Edits to a nanobody against an Immunity protein 35 domain-containing protein

A tryptophan displayed on a strand marks the binding site on this target, an Immunity protein 35 domain-containing protein from a Pseudonocardiaceae bacterium. The site also includes a second tryptophan, a tyrosine, a helix bearing leucine and alanine, and adjoining loops.

The target sequence, possibly a single domain of the protein, was: MNLHVLDETLRRLGIPTTLVSLGSGVDSAWCVVPADSGSWEVYWLSQGTTYSHVVLDDEPTACYCLLGKLVYDQVLAGEFELPG

The starting nanobody was: DVQLVESGGGSVQAGGSLRLSCAASGKTFGIVAMGWFRQAPGKEREGVAAGIKATGTTYYADSVKGRFTVSLDNAENTVYLQMNSLKPEDTALYYCAALLNPIDDLGDLKAYSYWGQGTQVTVSS

Folding the sequences together gives this model.
């Protein structure tokens, strides 16, 4: 898993890529940015404030973390439902 | 890309009731919650009430608990605010807002991504 595979996965799930910003901070988006030597930051940015901020060891871990957060957000939005 | 349009504001005597509504249109994918904020003249905007679409979890400011009820129509992306037992201190411009990312404090106005133009509520004594 890397940023390219994450972007493709989100497109196949129908999650708008406007909800994600790769490499920089963008308002109203989940941001995934490289930090120190090999670590990665993931946070939601809104009006200059960061929410749910975590620092992760590597890119694959950050991509899985972001995918989980985005999918869960869409469950709460009622965009995804469990088969039943 | 999302438009929020409030309606139902107006003038009422103290003790009266009003029902506000707000419909979201446009690219509404991913709205997690909708809610109401208000700003009285000379005051900062404050959270009033909000609800999470999928779970029905609600938030109310202490000053409105028991008097105001927030509800959502998920099929129409519409949030309502039933305001009962209105007081002159409820006089304010009421804003609808939409949240794209779940947060613990649904009254945190900085977390909301989309905002309406506001509808005036005036409560006379």

Residues are numbered sequentially along each chain, without an antibody scheme. All structures and binding outcomes described here were computed, and none was measured.

In the starting complex, the binder's CDR1 and CDR2 met the target helix around Leu76 and Ala77, with CDR1 also reaching loop residues Pro16 and Glu79. CDR3 lay across target Trp30, Trp44 and Tyr51 and hydrogen-bonded to Ser28, Ser46, Gln47 and Tyr51. Each candidate was made from and compared with the reference, meaning the best design up to that point, initially the starting nanobody.

The G30A edit in CDR1 decreased predicted affinity. The backbone of binder Gly30 had formed a hydrogen bond to target Glu79, whereas alanine lost this bond and only grazed Leu19, Gln74 and Ala77. Binder Val32 gained packing against target Asp73, but not to any net benefit. Even a methyl group may disturb the close approach or backbone shape that glycine allows.

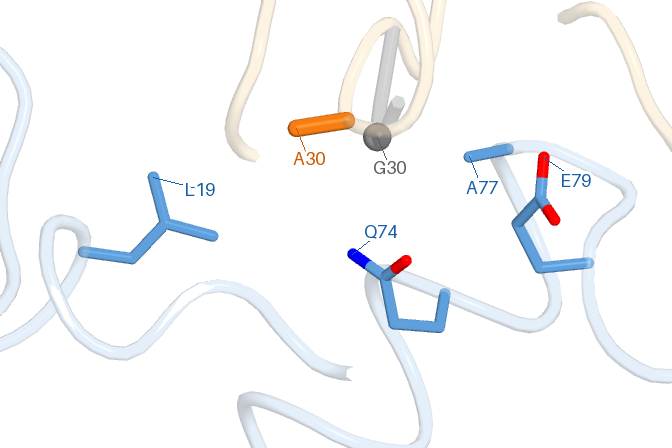
The G30A edit, with the old residue in gray, the new side chain in orange, and target Leu19, Gln74, Ala77 and Glu79 in blue. Throughout, dashed lines are the polar contacts of just the one model drawn; the text follows the consensus of the predictions, so the two can differ.

With V32A, also in CDR1, the modelled interaction got weaker. Valine had rested against target Leu76 and Ala77, while alanine reached only Ala77. Binder Phe29 also lost its packing with target Ile15, Pro102 its packing with Asp73, and Ala111 its backbone hydrogen bond to Ser46. The branched side chain probably helped seat the binder on the helix.

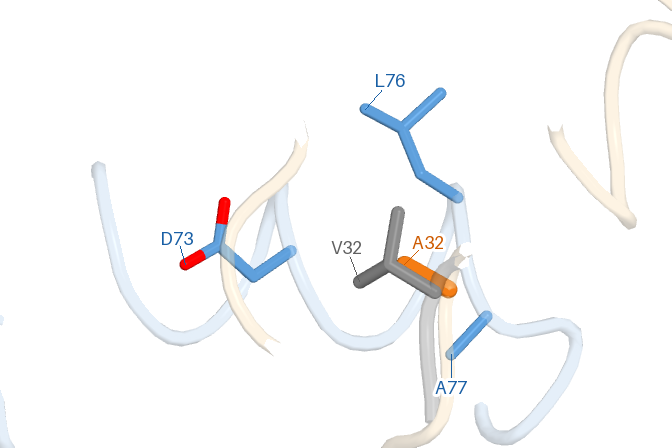
The V32A edit with target Asp73, Leu76 and Ala77.

The CDR3 edit A111L was predicted to be strongly deleterious. Binder Ala111 had sat against target Tyr51 while its backbone hydrogen-bonded to Ser46 and Tyr51. The leucine candidate could not be placed reliably on the target. A plausible inference is that a backbone held so close leaves little room for a larger side chain.

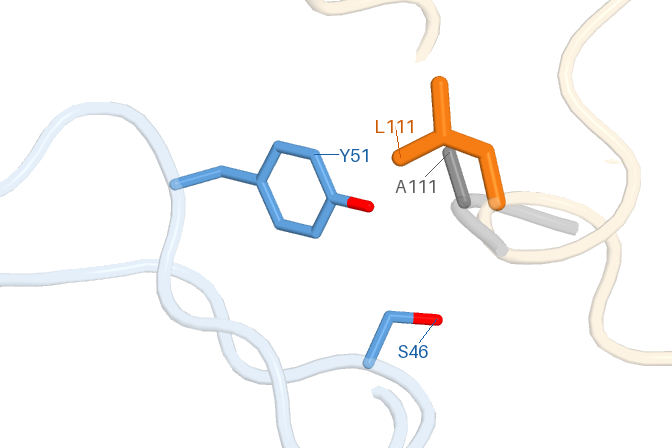
The A111L edit with target Ser46 and Tyr51.

Predicted affinity decreased sharply with G30E. Whereas binder Gly30 had bonded through its backbone to target Glu79, the glutamate candidate gave no dependable arrangement of the complex. Since alanine was also unfavorable, the loss of glycine itself was a likely cause, perhaps aggravated by greater bulk and a negative charge near Glu79.

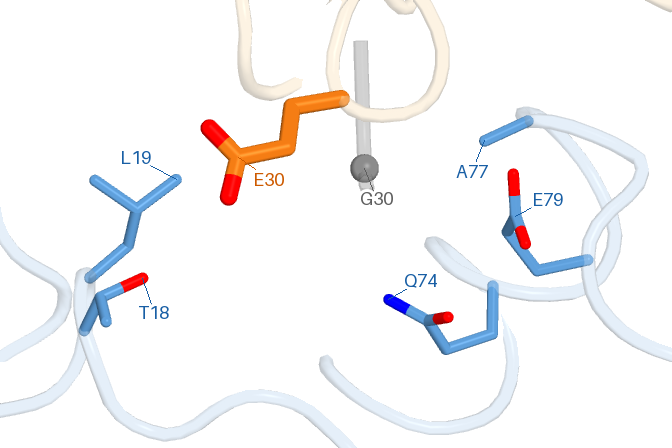
The G30E edit with target Thr18, Leu19, Gln74, Ala77 and Glu79.

A candidate combining A54Q in CDR2 with N101A in CDR3 was superior by the score and became the reference. Binder Gln54 kept the packing and backbone-to-backbone hydrogen bond with target Leu76 and extended its reach to Gly78. Ala101 lay against target Trp30 and Trp44 as asparagine had, offering the rings a small nonpolar surface. Elsewhere, binder Lys53 gained a hydrogen bond to the backbone of target Ala77, Phe29 gained packing with Leu19 and Val32 with Asp73, while Leu109 lost its backbone bond to Gln47. Neither edit was tested alone, so neither could be given the credit.

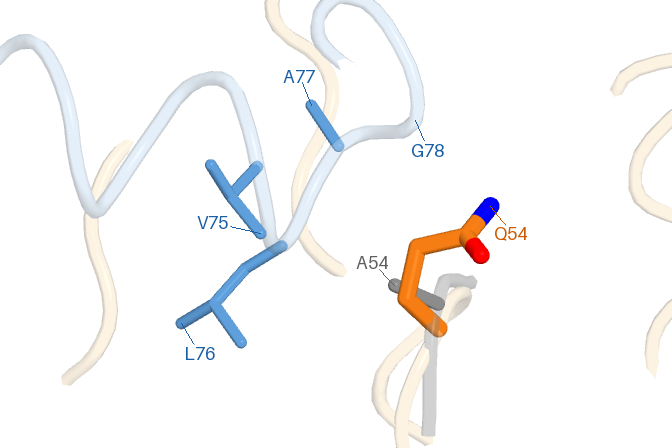
The A54Q edit with target Val75, Leu76, Ala77 and Gly78.

Adding T55S in CDR2 increased predicted affinity, and the edit was carried forward. Threonine and serine alike only brushed target Leu76. Binder Ile52, however, now packed against that leucine, while binder Tyr112 lost its backbone hydrogen bond to target Gln47. Removing the threonine methyl group may have let CDR2 settle more closely on the helix.

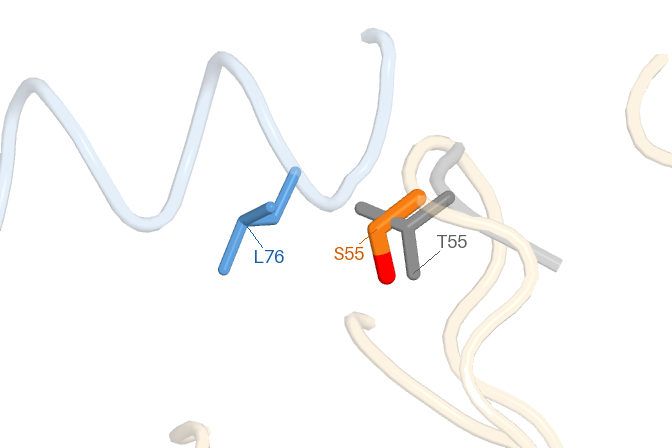
The T55S edit with target Leu76.

The candidate carrying K110L in CDR3 was far inferior by the score. Binder Lys110 had hydrogen-bonded through its backbone to target Ser46 and Gln47, and no trustworthy complex emerged with leucine. Leucine offers the same backbone groups, so these contacts did not explain the result.

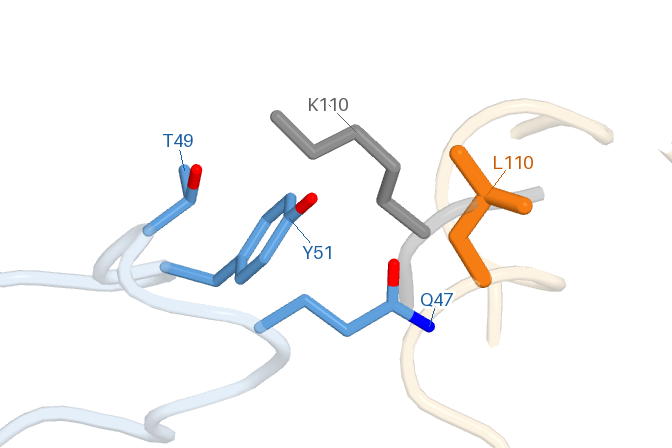
The K110L edit with target Gln47, Thr49 and Tyr51.

In CDR1, T28S was predicted to be deleterious. Binder residue 28 made only marginal contact with target Glu79, whether as threonine or serine. The contacts offered no reason why losing this methyl group should matter.

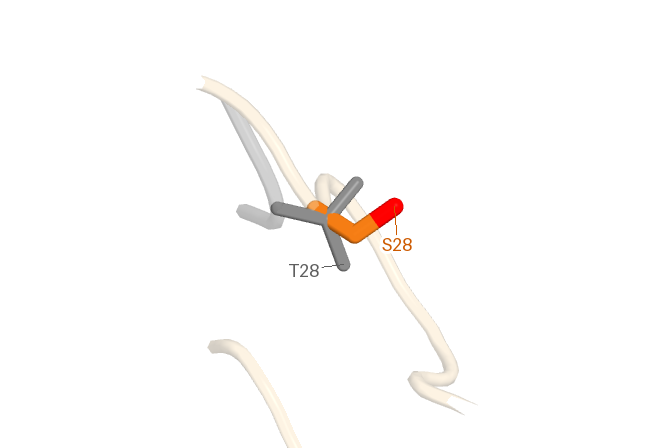
The T28S edit, with no target residue close enough to be drawn.

The CDR3 edit L109V was predicted to be neutral and was not retained. Both leucine and valine merely skimmed target Gln47, which suggested that this side chain contributed little to the interface.

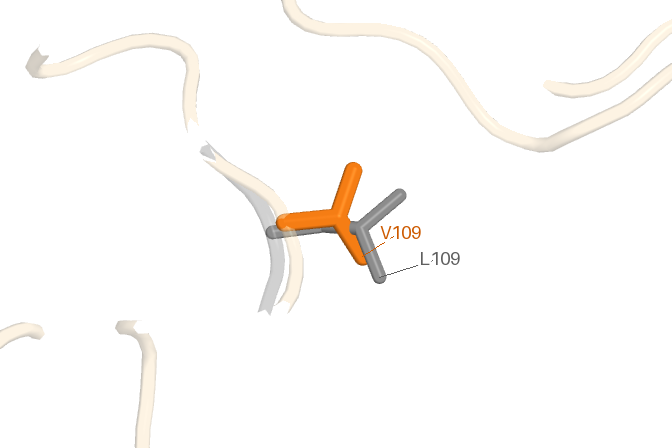
The L109V edit, with no target residue near enough to appear.

The modelled interaction got much weaker with I31W in CDR1. Binder Ile31 had lightly touched target Ala77, and tryptophan achieved only glancing contact with Leu76 and Ala77. Meanwhile, binder Phe29 lost its packing against target Leu19, Gln74 and Glu79. Backbone hydrogen bonds gained in CDR3, from Leu109 and Tyr112 to target Gln47 and from Ala111 to Ser46, did not compensate. The bulky indole probably rearranged CDR1 at the expense of Phe29.

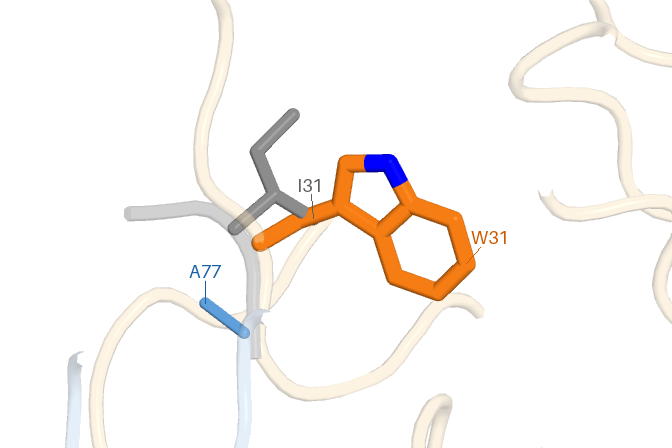
The I31W edit with target Ala77.

The P102H edit in CDR3 was predicted to be beneficial and entered the reference. Proline had packed against target Asp73 and Leu76. Histidine kept the Leu76 contact and replaced the packing at Asp73 with a hydrogen bond from its own backbone. Unlike proline, histidine has a backbone amide hydrogen to donate, so the gain may have owed more to removing proline than to adding an imidazole ring.

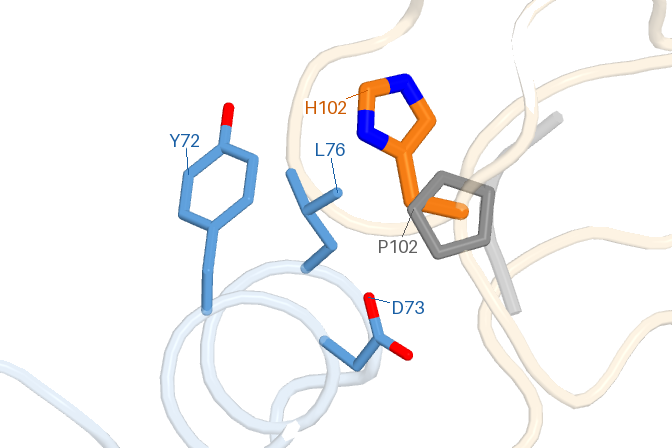
The P102H edit with target Tyr72, Asp73 and Leu76.

Together, K53R and K110L left predicted affinity about the same, and the reference stood. Binder Arg53 preserved the hydrogen bond that lysine had made to the backbone of target Ala77, consistent with both being long donors. Leu110 kept the backbone bonds to target Ser46 and Gln47 and added packing against Gln47, to which binder Tyr112 regained its backbone bond. These additions brought no net advantage.

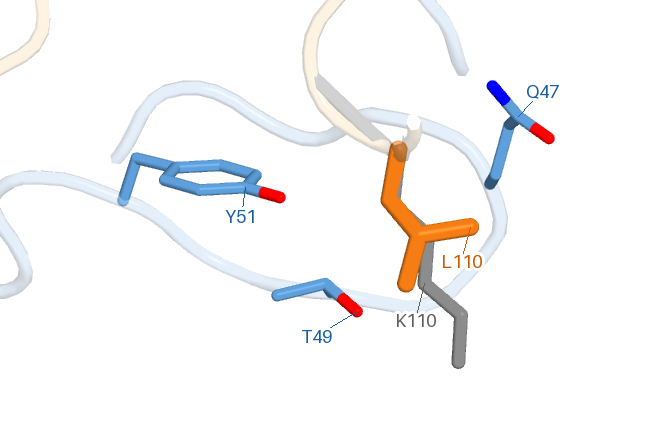
The K110L edit of the paired candidate, with target Gln47, Thr49 and Tyr51.

The L100I candidate was inferior by the score. In the reference, Leu100 of CDR3 bridged target Leu19 and Trp44, but isoleucine retained only Trp44. The two side chains are alike in size and hydrophobicity, so shape was the likely cause: leucine branches farther from the backbone and may span this gap better.

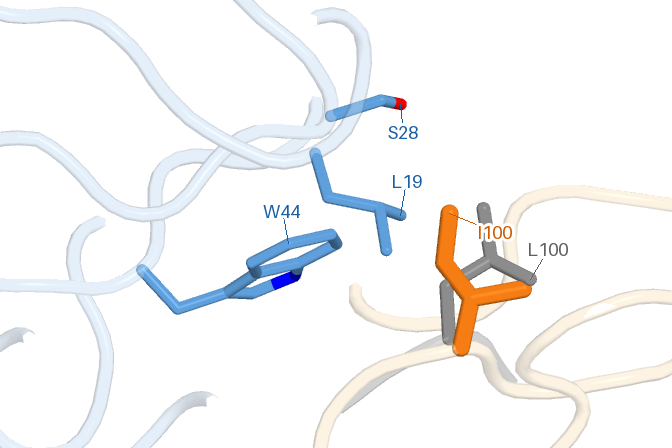
The L100I edit with target Leu19, Ser28 and Trp44.

Repeated on the reference containing His102, L109V made no appreciable difference to predicted affinity and was set aside. Contact with target Gln47 remained faint for either side chain, again suggesting a peripheral position.

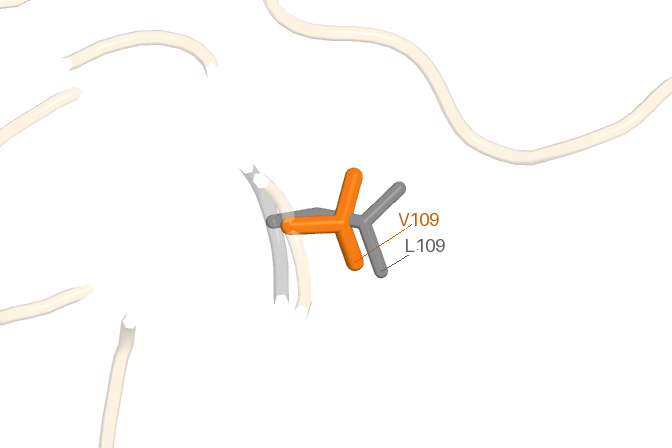
The L109V edit, with no target residue within drawing range.

When K110L was made alone on this reference, it was predicted to be neutral and was not adopted. As in the paired candidate, leucine kept the backbone bonds to target Ser46 and Gln47 and lay against Gln47, and binder Tyr112 recovered its bond to that residue. The earlier reference, on which K110L had been strongly deleterious, differed only in having Pro102. Tolerance of leucine thus appeared to depend on the rest of CDR3, although the contacts did not show how, and variability in the prediction could not be excluded.

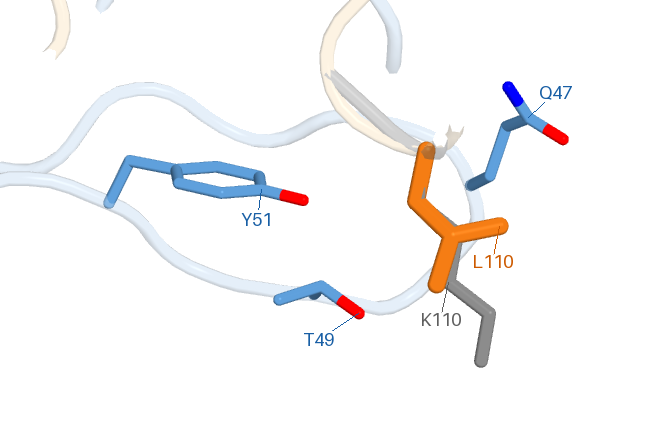
The single K110L edit with target Gln47, Thr49 and Tyr51.

A large decrease in predicted affinity followed D108F in CDR3. Binder Asp108 had both hydrogen-bonded to and packed against target Tyr51, and the phenylalanine candidate had no reliably defined binding position. A large nonpolar ring cannot replace the hydrogen bonding of a carboxylate, and it may also have disturbed the loop.

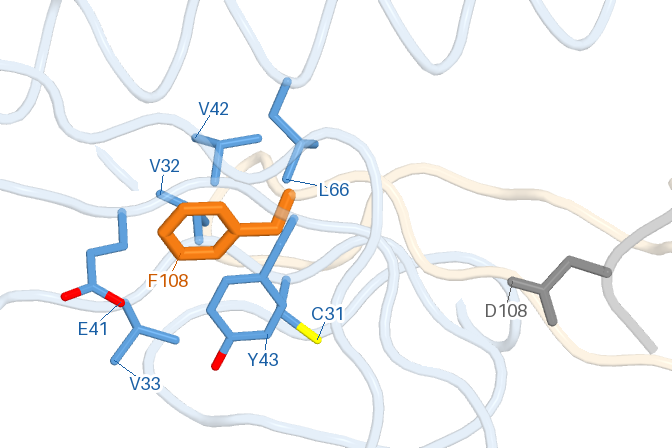
The D108F variant laid onto the earlier design's pose, with target Cys31, Val32, Val33, Glu41, Val42, Tyr43 and Leu66.

Applied to the updated reference, G30A again made the modelled interaction weaker. Alanine now packed against target Leu19, and binder His102 gained contact with target Tyr72, but the backbone hydrogen bond to Glu79 was lost as before. The extra packing was apparently worth less than the geometry permitted by glycine.

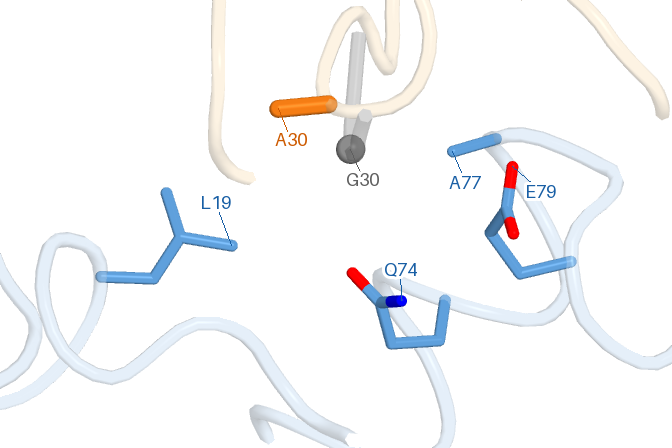
The G30A edit with target Leu19, Gln74, Ala77 and Glu79.

Predicted affinity decreased with S113P in CDR3. Serine had hydrogen-bonded to target Ser28, which proline scarcely reached. Binder Leu100 lost its packing with target Trp44, and Gln54 its backbone bond to Leu76. In exchange, binder Leu99 packed against target Trp44, Lys53 packed against Ala77, and the Asp104 backbone bonded to Ser52. Proline lacks a hydroxyl group and restricts the backbone, which could account for both the local loss and the wider rearrangement.

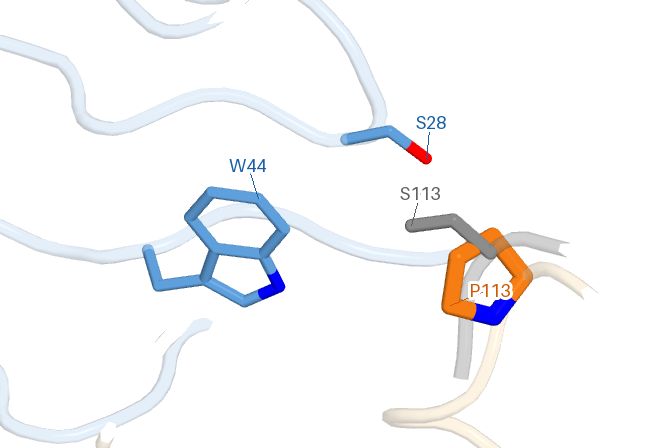
The S113P edit with target Ser28 and Trp44.

The L100D edit was predicted to be severely deleterious. Where leucine had lain against target Leu19 and Trp44, aspartate found no consistent partner. The binder shifted on the target, losing the hydrogen bonds from its Gly30 to Glu79 and from its Ser113 to Ser28. A short, charged side chain was presumably a poor match for this nonpolar patch, where even isoleucine had fitted less well.

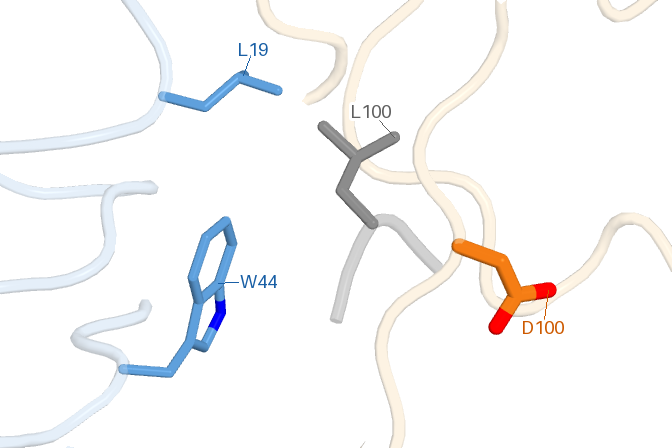
The L100D edit with target Leu19 and Trp44.

The best design overall carried A54Q, T55S, N101A and P102H. It was far superior to the starting nanobody by the score, and its interface was predicted with confidence. Its sequence was: DVQLVESGGGSVQAGGSLRLSCAASGKTFGIVAMGWFRQAPGKEREGVAAGIKQSGTTYYADSVKGRFTVSLDNAENTVYLQMNSLKPEDTALYYCAALLAHIDDLGDLKAYSYWGQGTQVTVSS

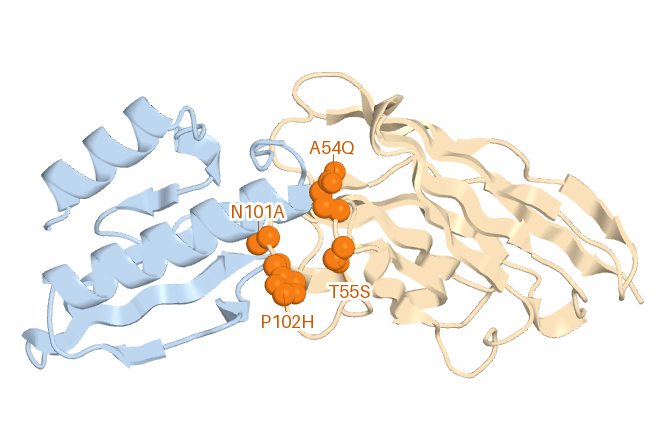
The whole final complex, with the target in pale blue, the binder in pale orange, and side chains that differ from the start as orange spheres.

Along the target helix and neighboring loops, the predictions favored a binder with an undisturbed aromatic Phe29, glycine at position 30 for the backbone bond to Glu79, and valine rather than alanine at 32. Target Leu76 was enclosed by binder Val32, Ile52, Gln54 and His102, with a long donor, lysine or arginine, at 53 bonding to Ala77. Serine was preferred to threonine at 55, and histidine to proline at 102, plausibly for its backbone bond to target Asp73. Gln54 and Ala101 were supported only as a pair.

On the aromatic strands, the predictions favored leucine at binder position 100 against target Leu19 and Trp44, a polar Asp108 and a small Ala111 alongside Ile103 at target Tyr51, and serine at 113 to bond with Ser28. Binder position 109 tolerated valine, while position 110, which bonded through its backbone, tolerated leucine only once His102 was present. The predictions argued against alanine or glutamate at 30, added bulk at 31, 108 or 111, isoleucine or a negative charge at 100, proline at 113 and, for no evident structural reason, serine at 28.